Designing a minibinder for an HTH LytTR-type protein

The surface covered by the binder is a patch of beta strands and adjoining loops, where aromatic and aliphatic side chains lie among polar ones. It belongs to an HTH LytTR-type domain-containing protein from Paraphotobacterium marinum, and the sequence used may be just one domain. The binder is a helical protein of 76 residues. All structures here are computer models, and every effect on binding is predicted from them rather than measured.

Target sequence: MEVTGDKSKSNKQNEKYFSVNALNQNIVVKENEIMRVESSGNYVHLHTTEHFFPMRQTLTTLLKELSGNFIQIKRGVVVNLKYVLDLNNNEMVLINEDRYTVSEKYIDELNLAWKNYA

Starting binder: MTLSEFLYEMLQVYRAEGESGARRFLEENGKKYLKDSQIRKVMRTTRRVLKENGVDLDDEVEKAFLVYFVTKELNQ

Computed backbone of the complex, before any changes:
Amino acid sequence: MEVTGDKSKSNKQNEKYFSVNALNQNIVVKENEIMRVESSGNYVHLHTTEHFFPMRQTLTTLLKELSGNFIQIKRGVVVNLKYVLDLNNNEMVLINEDRYTVSEKYIDELNLAWKNYA
Amino acid sequence: MTLSEFLYEMLQVYRAEGESGARRFLEENGKKYLKDSQIRKVMRTTRRVLKENGVDLDDEVEKAFLVYFVTKELNQ
């Protein structure tokens, strides 16, 4: 069972996914395939390693639905620790070689989460 | 910038300047992403999907889906 639009699936089996619909298509984006989420206007963009999918939702609301592997690193940007290649000082590198400077507000929580994730 | 993000930008050009503008954009800016044969395939797929589905190029979600289809076709 899945919920379309801007909501995660409520399945008790811990497998969360998002259904994005357009052009008579339904694309299922599994939570564990999401590398990062970025806010963009009235949408968030769910980025996998190959694609991105807009969803009408706020980042704050979505973050409450995402698993503990997701953590905010700066205003408007949340990453999935599964896809972090390296975190050194306040610079994060993702497996696709994208780089982010982590905002001071988030760095302590991020460092703890990264240490525990390994 | 990923191929998907680049193709999304191509659709912004398509909206503003039509098919010829989009082709020119790909030819002038797409060398790191696409060979000439792939540019032709992108244009054919874009035209087909636009026509078959009536894609609204002002709609952010429909553009993202169009990019998704184009990328899938390139990998076939």
């Amino acid at each position: 069972m899945e919920v379309t639009g801007d909501k995660s699936k409520s399945n008790k089996q811990n497998e969360k996914y998002f259904s994005v619909n357009a052009l008579n298509q339904n694309i299922v984006v599994k939570e564990n395939e999401i590398m990062r989420v970025e806010s963009s206007g009235n949408y968030v963009h769910l980025h996998t390693t190959e694609h991105f999918f807009p969803m009408r939702q706020t980042l704050t609301t979505l973050l409450k639905e995402l698993s503990g592997n997701f953590i905010q690193i700066k205003r408007g940007v949340v990453v999935n620790l599964k896809y972090v290649l390296d975190l050194n000082n306040n610079e994060m590198v993702l497996i696709n070689e994208d780089r982010y400077t982590v905002s001071e507000k988030y760095i302590d929580e991020l460092n703890l989460a990264w240490k525990n994730y390994a | 910038m990923t191929l998907s993000e680049f193709l999304y930008e191509m659709l912004q050009v398509y909206r503003a300047e039509g098919e010829s503008g989009a082709r020119r954009f790909l030819e002038e800016n797409g060398k790191k992403y696409l060979k000439d044969s792939q540019i032709r395939k992108v244009m054919r797929t874009t035209r087909r999907v636009l026509k078959e589905n009536g894609v609204d190029l002002d709609d952010e979600v429909e553009k993202a889906f169009l990019v998704y289809f184009v990328t899938k076709e390139l990998n076939q």

At the outset, the binder's fourth helix supplies most of the contacts, running from the target's Tyr43 and Pro54 past Leu23 and Ile27 to His51. The first helix meets the target's Glu50 and Phe52. Each candidate is made from the current lead, initially the starting binder, and compared with it. Mutated residues always belong to the binder.

1. Changing glutamate 60 to aspartate and phenylalanine 69 to tyrosine, both in helix 4, has a negative predicted effect. In the current lead, Glu60 rests against the target's Tyr43 and Pro54, and Phe69 against its Gln25. Aspartate keeps the charge but shortens the reach, while tyrosine adds a hydroxyl. The candidate cannot be placed confidently on the target, and either mutation could be responsible.

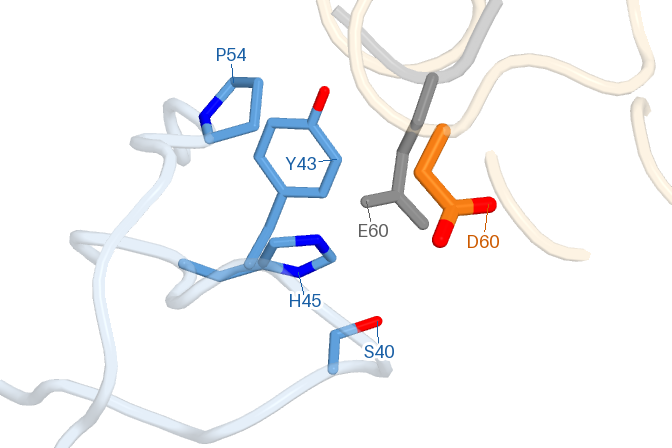
Glutamate 60 to aspartate near the target's Tyr43, His45 and Pro54, with the old side chain gray, the new one orange and target residues blue. Here and below, any dashes link polar atoms that lie close in one sampled model; the text follows the consensus of the predictions, so the two can differ.

2. With glutamate 60 to aspartate and tyrosine 68 to serine, the candidate comes out far behind in the prediction. Tyr68, on helix 4, lies against the target's Ile27, His51 and Phe53. Serine is too small to span that group, which may explain why no dependable binding position emerges, although position 60 is shortened as well.

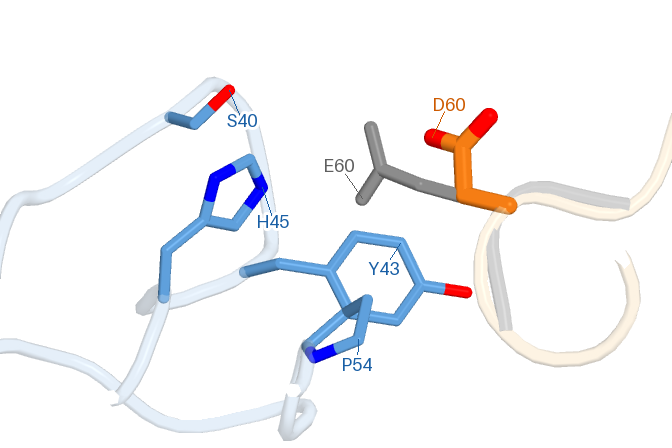
Glutamate 60 to aspartate, overlaid on the earlier pose beside the target's Tyr43, His45 and Pro54.

3. For phenylalanine 65 to valine with threonine 71 to isoleucine, the predicted effect is strongly negative. Both sit in helix 4: Phe65 covers the target's Val20 through Leu23, plus Gln25 and Ile27, and Thr71 touches its His51. The pair removes a broad ring and replaces a small polar group with hydrocarbon. The modelled complex is too uncertain to show which change matters.

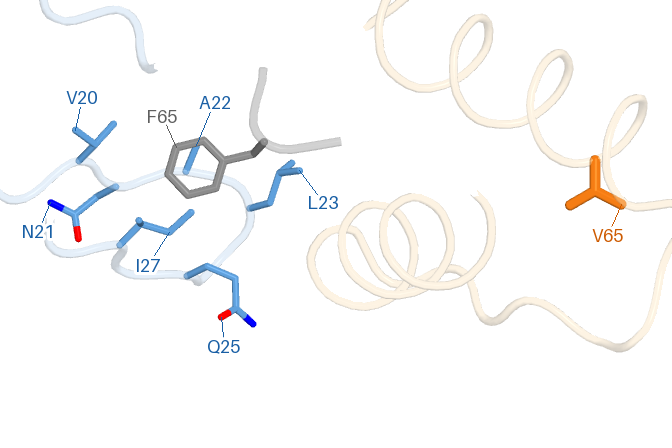
Phenylalanine 65 to valine, overlaid on the earlier pose among the target's Val20, Ala22, Leu23, Gln25 and Ile27.

4. The candidate carrying phenylalanine 65 to histidine and tyrosine 68 to aspartate comes out far behind in the prediction. The two original rings occupy neighboring helical turns and share the target's Ile27. Polar or charged replacements would be costly to bury against this largely nonpolar patch, a plausible reason for the lack of a reliable pose.

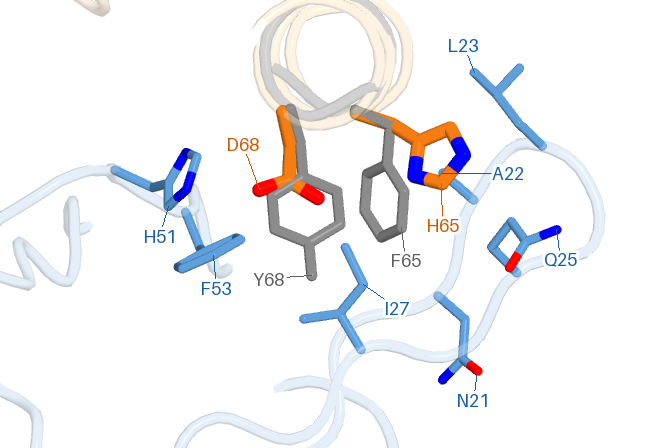
Phenylalanine 65 to histidine and tyrosine 68 to aspartate, overlaid on the earlier pose near the target's Leu23, Ile27, His51 and Phe53.

5. Asparagine 53 to glutamine and phenylalanine 69 to methionine together have a positive predicted effect. In helix 3, Asn53 only grazes the target's Leu23, whereas glutamine, one carbon longer, forms a hydrogen bond to its Asn24. The flexible Met69 settles against the target's Leu23, where the ring had met Gln25. Either new contact with this loop could help. Both mutations enter the current lead.

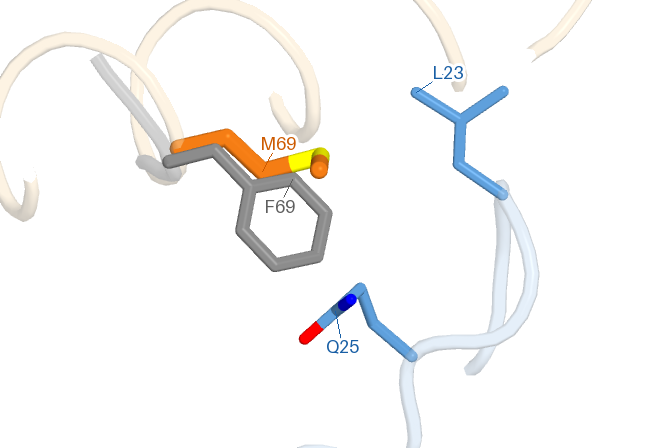
Phenylalanine 69 to methionine beside the target's Leu23 and Gln25.

6. Glutamate 5 to asparagine, paired with valine 61 to leucine, comes out far behind in the prediction. In the current lead, Glu5 of helix 1 forms a salt bridge with the target's Arg36 and lies against His47 and Phe52. Val61 of helix 4 touches the target's Tyr43 and Pro54. Neutral asparagine cannot supply the charge pairing and leucine may crowd its site, but no trustworthy pose is available to check this.

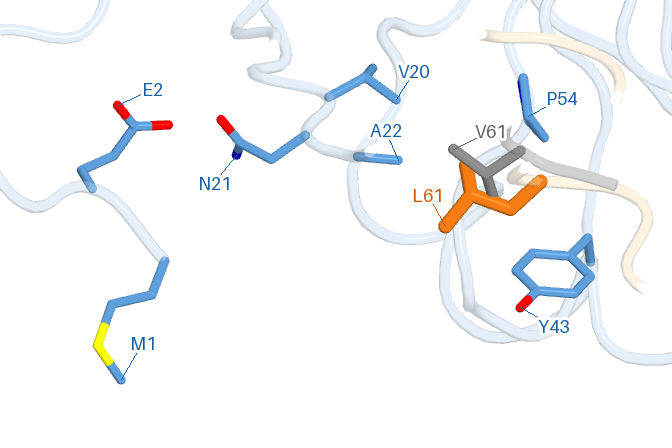
Valine 61 to leucine near the target's Ala22, Tyr43 and Pro54.

7. The predicted effect of glutamate 60 to arginine with valine 61 to isoleucine is strongly negative. Both original residues touch the target's Tyr43, and Val61 also meets its Pro54. Reversing one charge and enlarging both side chains may upset the fit at the start of helix 4. Where this candidate would sit remains uncertain.

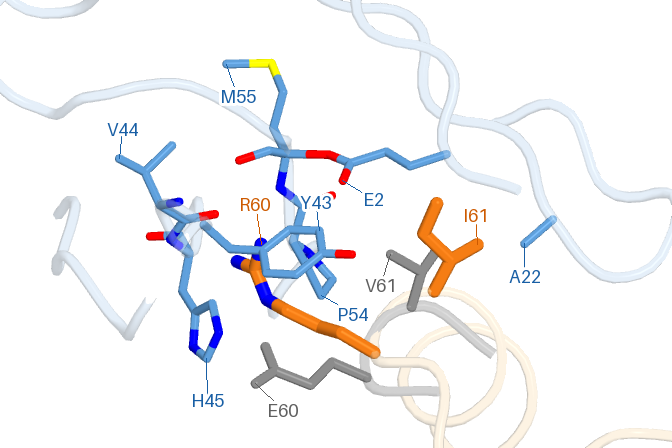
Glutamate 60 to arginine and valine 61 to isoleucine, overlaid on the earlier pose by the target's Tyr43, His45 and Pro54.

8. Mutating valine 55 to leucine and threonine 71 to histidine leaves the candidate far behind in the prediction. Val55, in the loop before helix 4, touches the target's Leu23, and Thr71 now makes a hydrogen bond to its His51. Both replacements are larger and differently shaped, so they may fit poorly, though the model offers no firm arrangement to inspect.

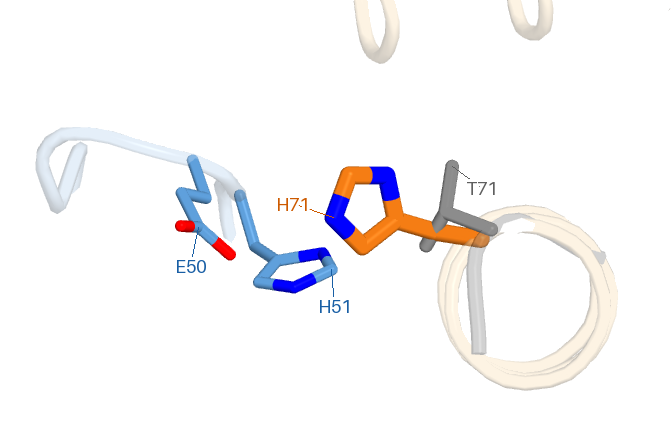
Threonine 71 to histidine, overlaid on the earlier pose next to the target's Glu50 and His51.

9. Glutamate 62 to isoleucine and alanine 64 to tryptophan give a strongly negative predicted effect. On helix 4, Glu62 leans on the target's Leu23 and Ala64 on its Pro54. An alanine in direct contact implies little spare room, so tryptophan could force the surfaces apart. That is an inference, since the pose is unreliable and position 62 also changes.

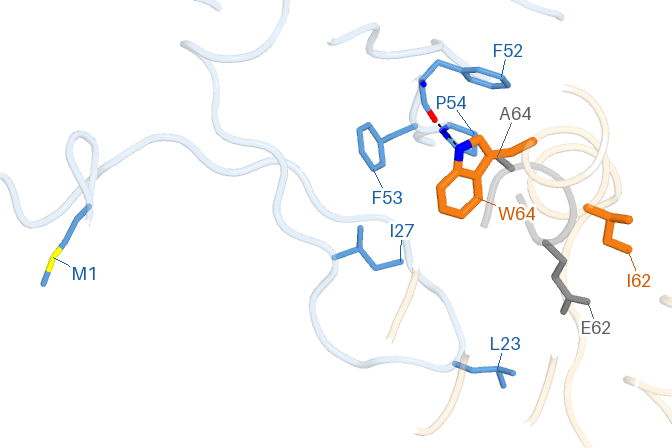
Alanine 64 to tryptophan and glutamate 62 to isoleucine near the target's Leu23, Phe52, Phe53 and Pro54.

10. Combining glutamate 60 to phenylalanine with tyrosine 68 to asparagine, the candidate comes out far behind in the prediction. A rigid ring replaces the acid beside the target's Tyr43, and a short amide replaces the ring covering its Ile27, His51 and Phe53. No convincing complex results. As in candidates 2 and 4, a small polar residue at position 68 may leave that patch poorly covered.

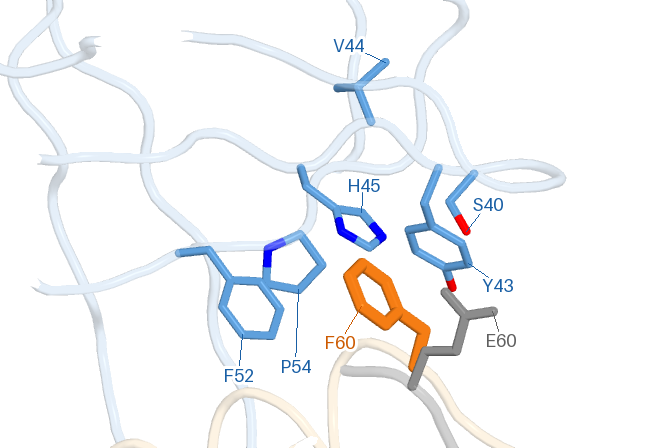
Glutamate 60 to phenylalanine near the target's Tyr43, His45, Phe52 and Pro54.

11. For threonine 2 to alanine with threonine 71 to isoleucine, the predicted effect is positive. Thr2, just ahead of helix 1, only brushes the target's Thr49 and Asn96, and alanine makes no lasting contact. Ile71 trades the hydrogen bond to the target's His51 for nonpolar packing against it, and the binder's Phe65 gains contact with the target's Phe53. Closer packing may be the benefit, though neither mutation is tested alone. Both join the current lead, so Ile71, also present in candidate 3, is acceptable in this setting.

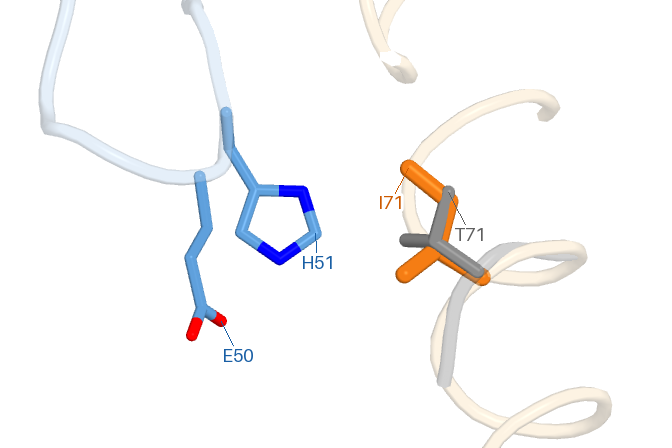
Threonine 71 to isoleucine beside the target's Glu50 and His51.

12. Glutamate 60 to aspartate together with alanine 64 to tyrosine comes out far behind in the prediction. In the current lead, Glu60 touches the target's Tyr43 and hydrogen-bonds to its His45, while Ala64 fits against its Phe52 and Pro54. Aspartate may fall short of the histidine, and tyrosine may be too bulky, echoing the tryptophan of candidate 9. The candidate has no well-defined placement.

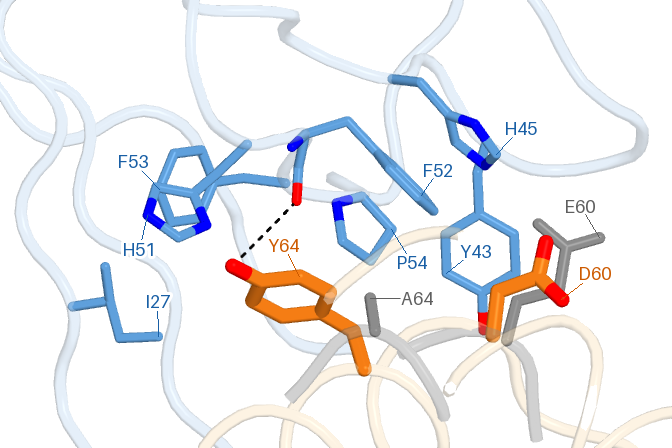
Glutamate 60 to aspartate and alanine 64 to tyrosine near the target's Tyr43, His45, Phe52 and Pro54.

13. With glutamate 5 to arginine and glutamine 53 to glutamate, the predicted effect is strongly negative. Arginine would bring a positive charge up to the target's Arg36, in place of a salt bridge. Gln53 lies on the target's Leu23 and hydrogen-bonds to its Asn24, and glutamate would add a charge there and lose the amide's ability to donate a hydrogen bond. Either could account for the uncertain pose.

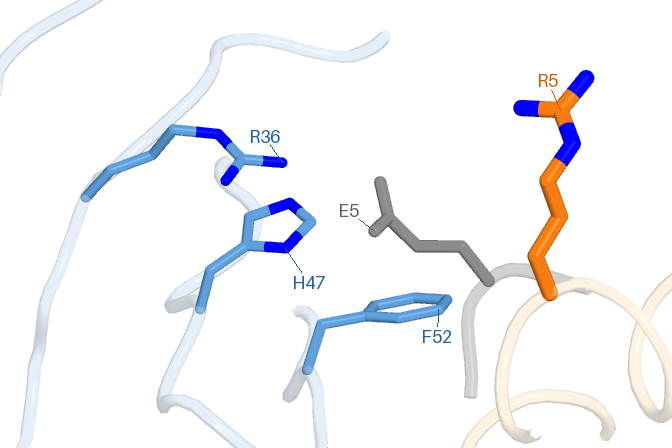
Glutamate 5 to arginine near the target's Arg36, His47 and Phe52.

14. The pairing of glutamate 60 to aspartate and leucine 66 to lysine comes out far behind in the prediction, with no reliable docking position. The shorter acid again puts contacts with the target's Tyr43 and His45 at risk. Leu66, in helix 4, hardly reaches the target's Leu23, so any harm from lysine might instead arise within the binder's own fold.

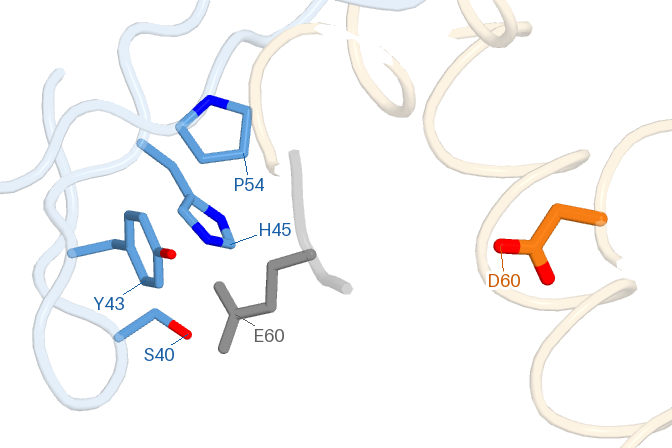
Glutamate 60 to aspartate, overlaid on the earlier pose near the target's Ser40, Tyr43, His45 and Pro54.

15. Glutamate 62 to glutamine and phenylalanine 65 to valine have a strongly positive predicted effect. Gln62 keeps the contact with the target's Leu23 while shedding a charge. Val65 retains the target's Ala22, Leu23, Gln25 and Ile27 but gives up Val20, Asn21 and Phe53. The binder's Val61 also loses the target's Tyr43, and Ala64 loses Phe52. These losses do not explain the gain; perhaps a neutral amide suits the leucine better, or valine lets the helix seat more comfortably. This becomes the current lead. It contains both mutations of candidate 3, which suggests that their effect depends on the surrounding sequence.

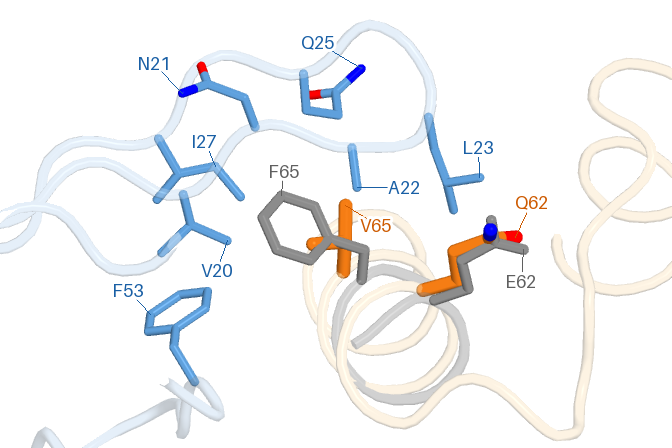
Phenylalanine 65 to valine and glutamate 62 to glutamine near the target's Ala22, Leu23, Gln25 and Ile27.

16. Tyrosine 8 to phenylalanine with tyrosine 68 to isoleucine comes out behind in the prediction. In helix 1, Phe8 still meets the target's Phe52, and Ile68 still meets its Ile27, His51 and Phe53, but the binder's Val61 loses contact with the target's Pro54. Isoleucine may cover the patch less fully than a ring, or the missing hydroxyls may matter. The contacts alone do not decide.

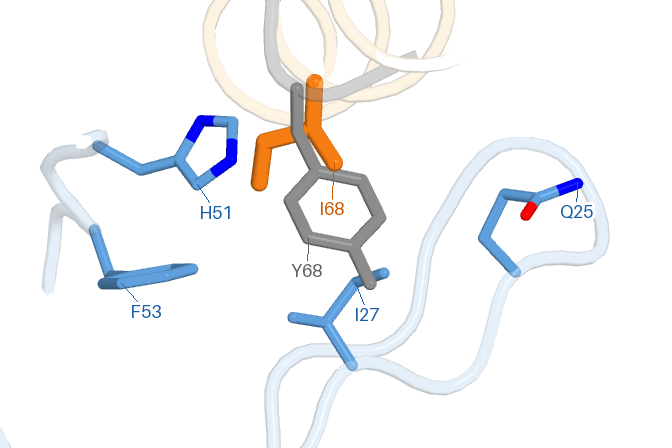
Tyrosine 68 to isoleucine near the target's Gln25, Ile27, His51 and Phe53.

The best design overall is candidate 15, which comes out far ahead of the starting binder in the prediction and has a confidently modelled interface. It carries Ala2, Gln53, Gln62, Val65, Met69 and Ile71.

Final binder: MALSEFLYEMLQVYRAEGESGARRFLEENGKKYLKDSQIRKVMRTTRRVLKEQGVDLDDEVQKAVLVYMVIKELNQ

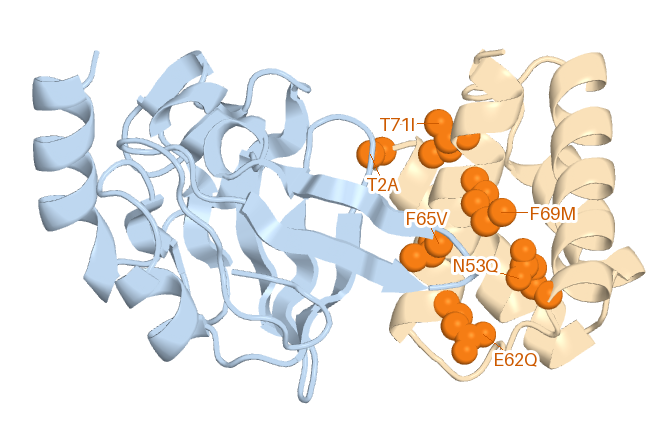
The whole final complex, with the target pale blue, the binder pale orange and side chains that differ from the start as orange spheres.

Because mutations come in pairs, preferences at single positions are tentative. The predictions favor a largely nonpolar face on helix 4, with compact Val61 and Ala64 against the target's Pro54, Val65 over its Ala22 and Ile27, aromatic Tyr68 across its Ile27, His51 and Phe53, and Ile71 on its His51. Around the target's Leu23 they favor uncharged side chains: the binder's Val55, Gln62, Met69 and Gln53, the last also reaching the target's Asn24.

Elsewhere, the favored design keeps Glu5 for the target's Arg36, full-length Glu60 for its His45 and Tyr43, Tyr8 on its Phe52, and Ser4 hydrogen-bonded to the backbone of its Glu50. The predictions argue against losing the acid at binder position 5, shortening or otherwise replacing Glu60, enlarging positions 61 or 64, and putting small polar residues at position 68.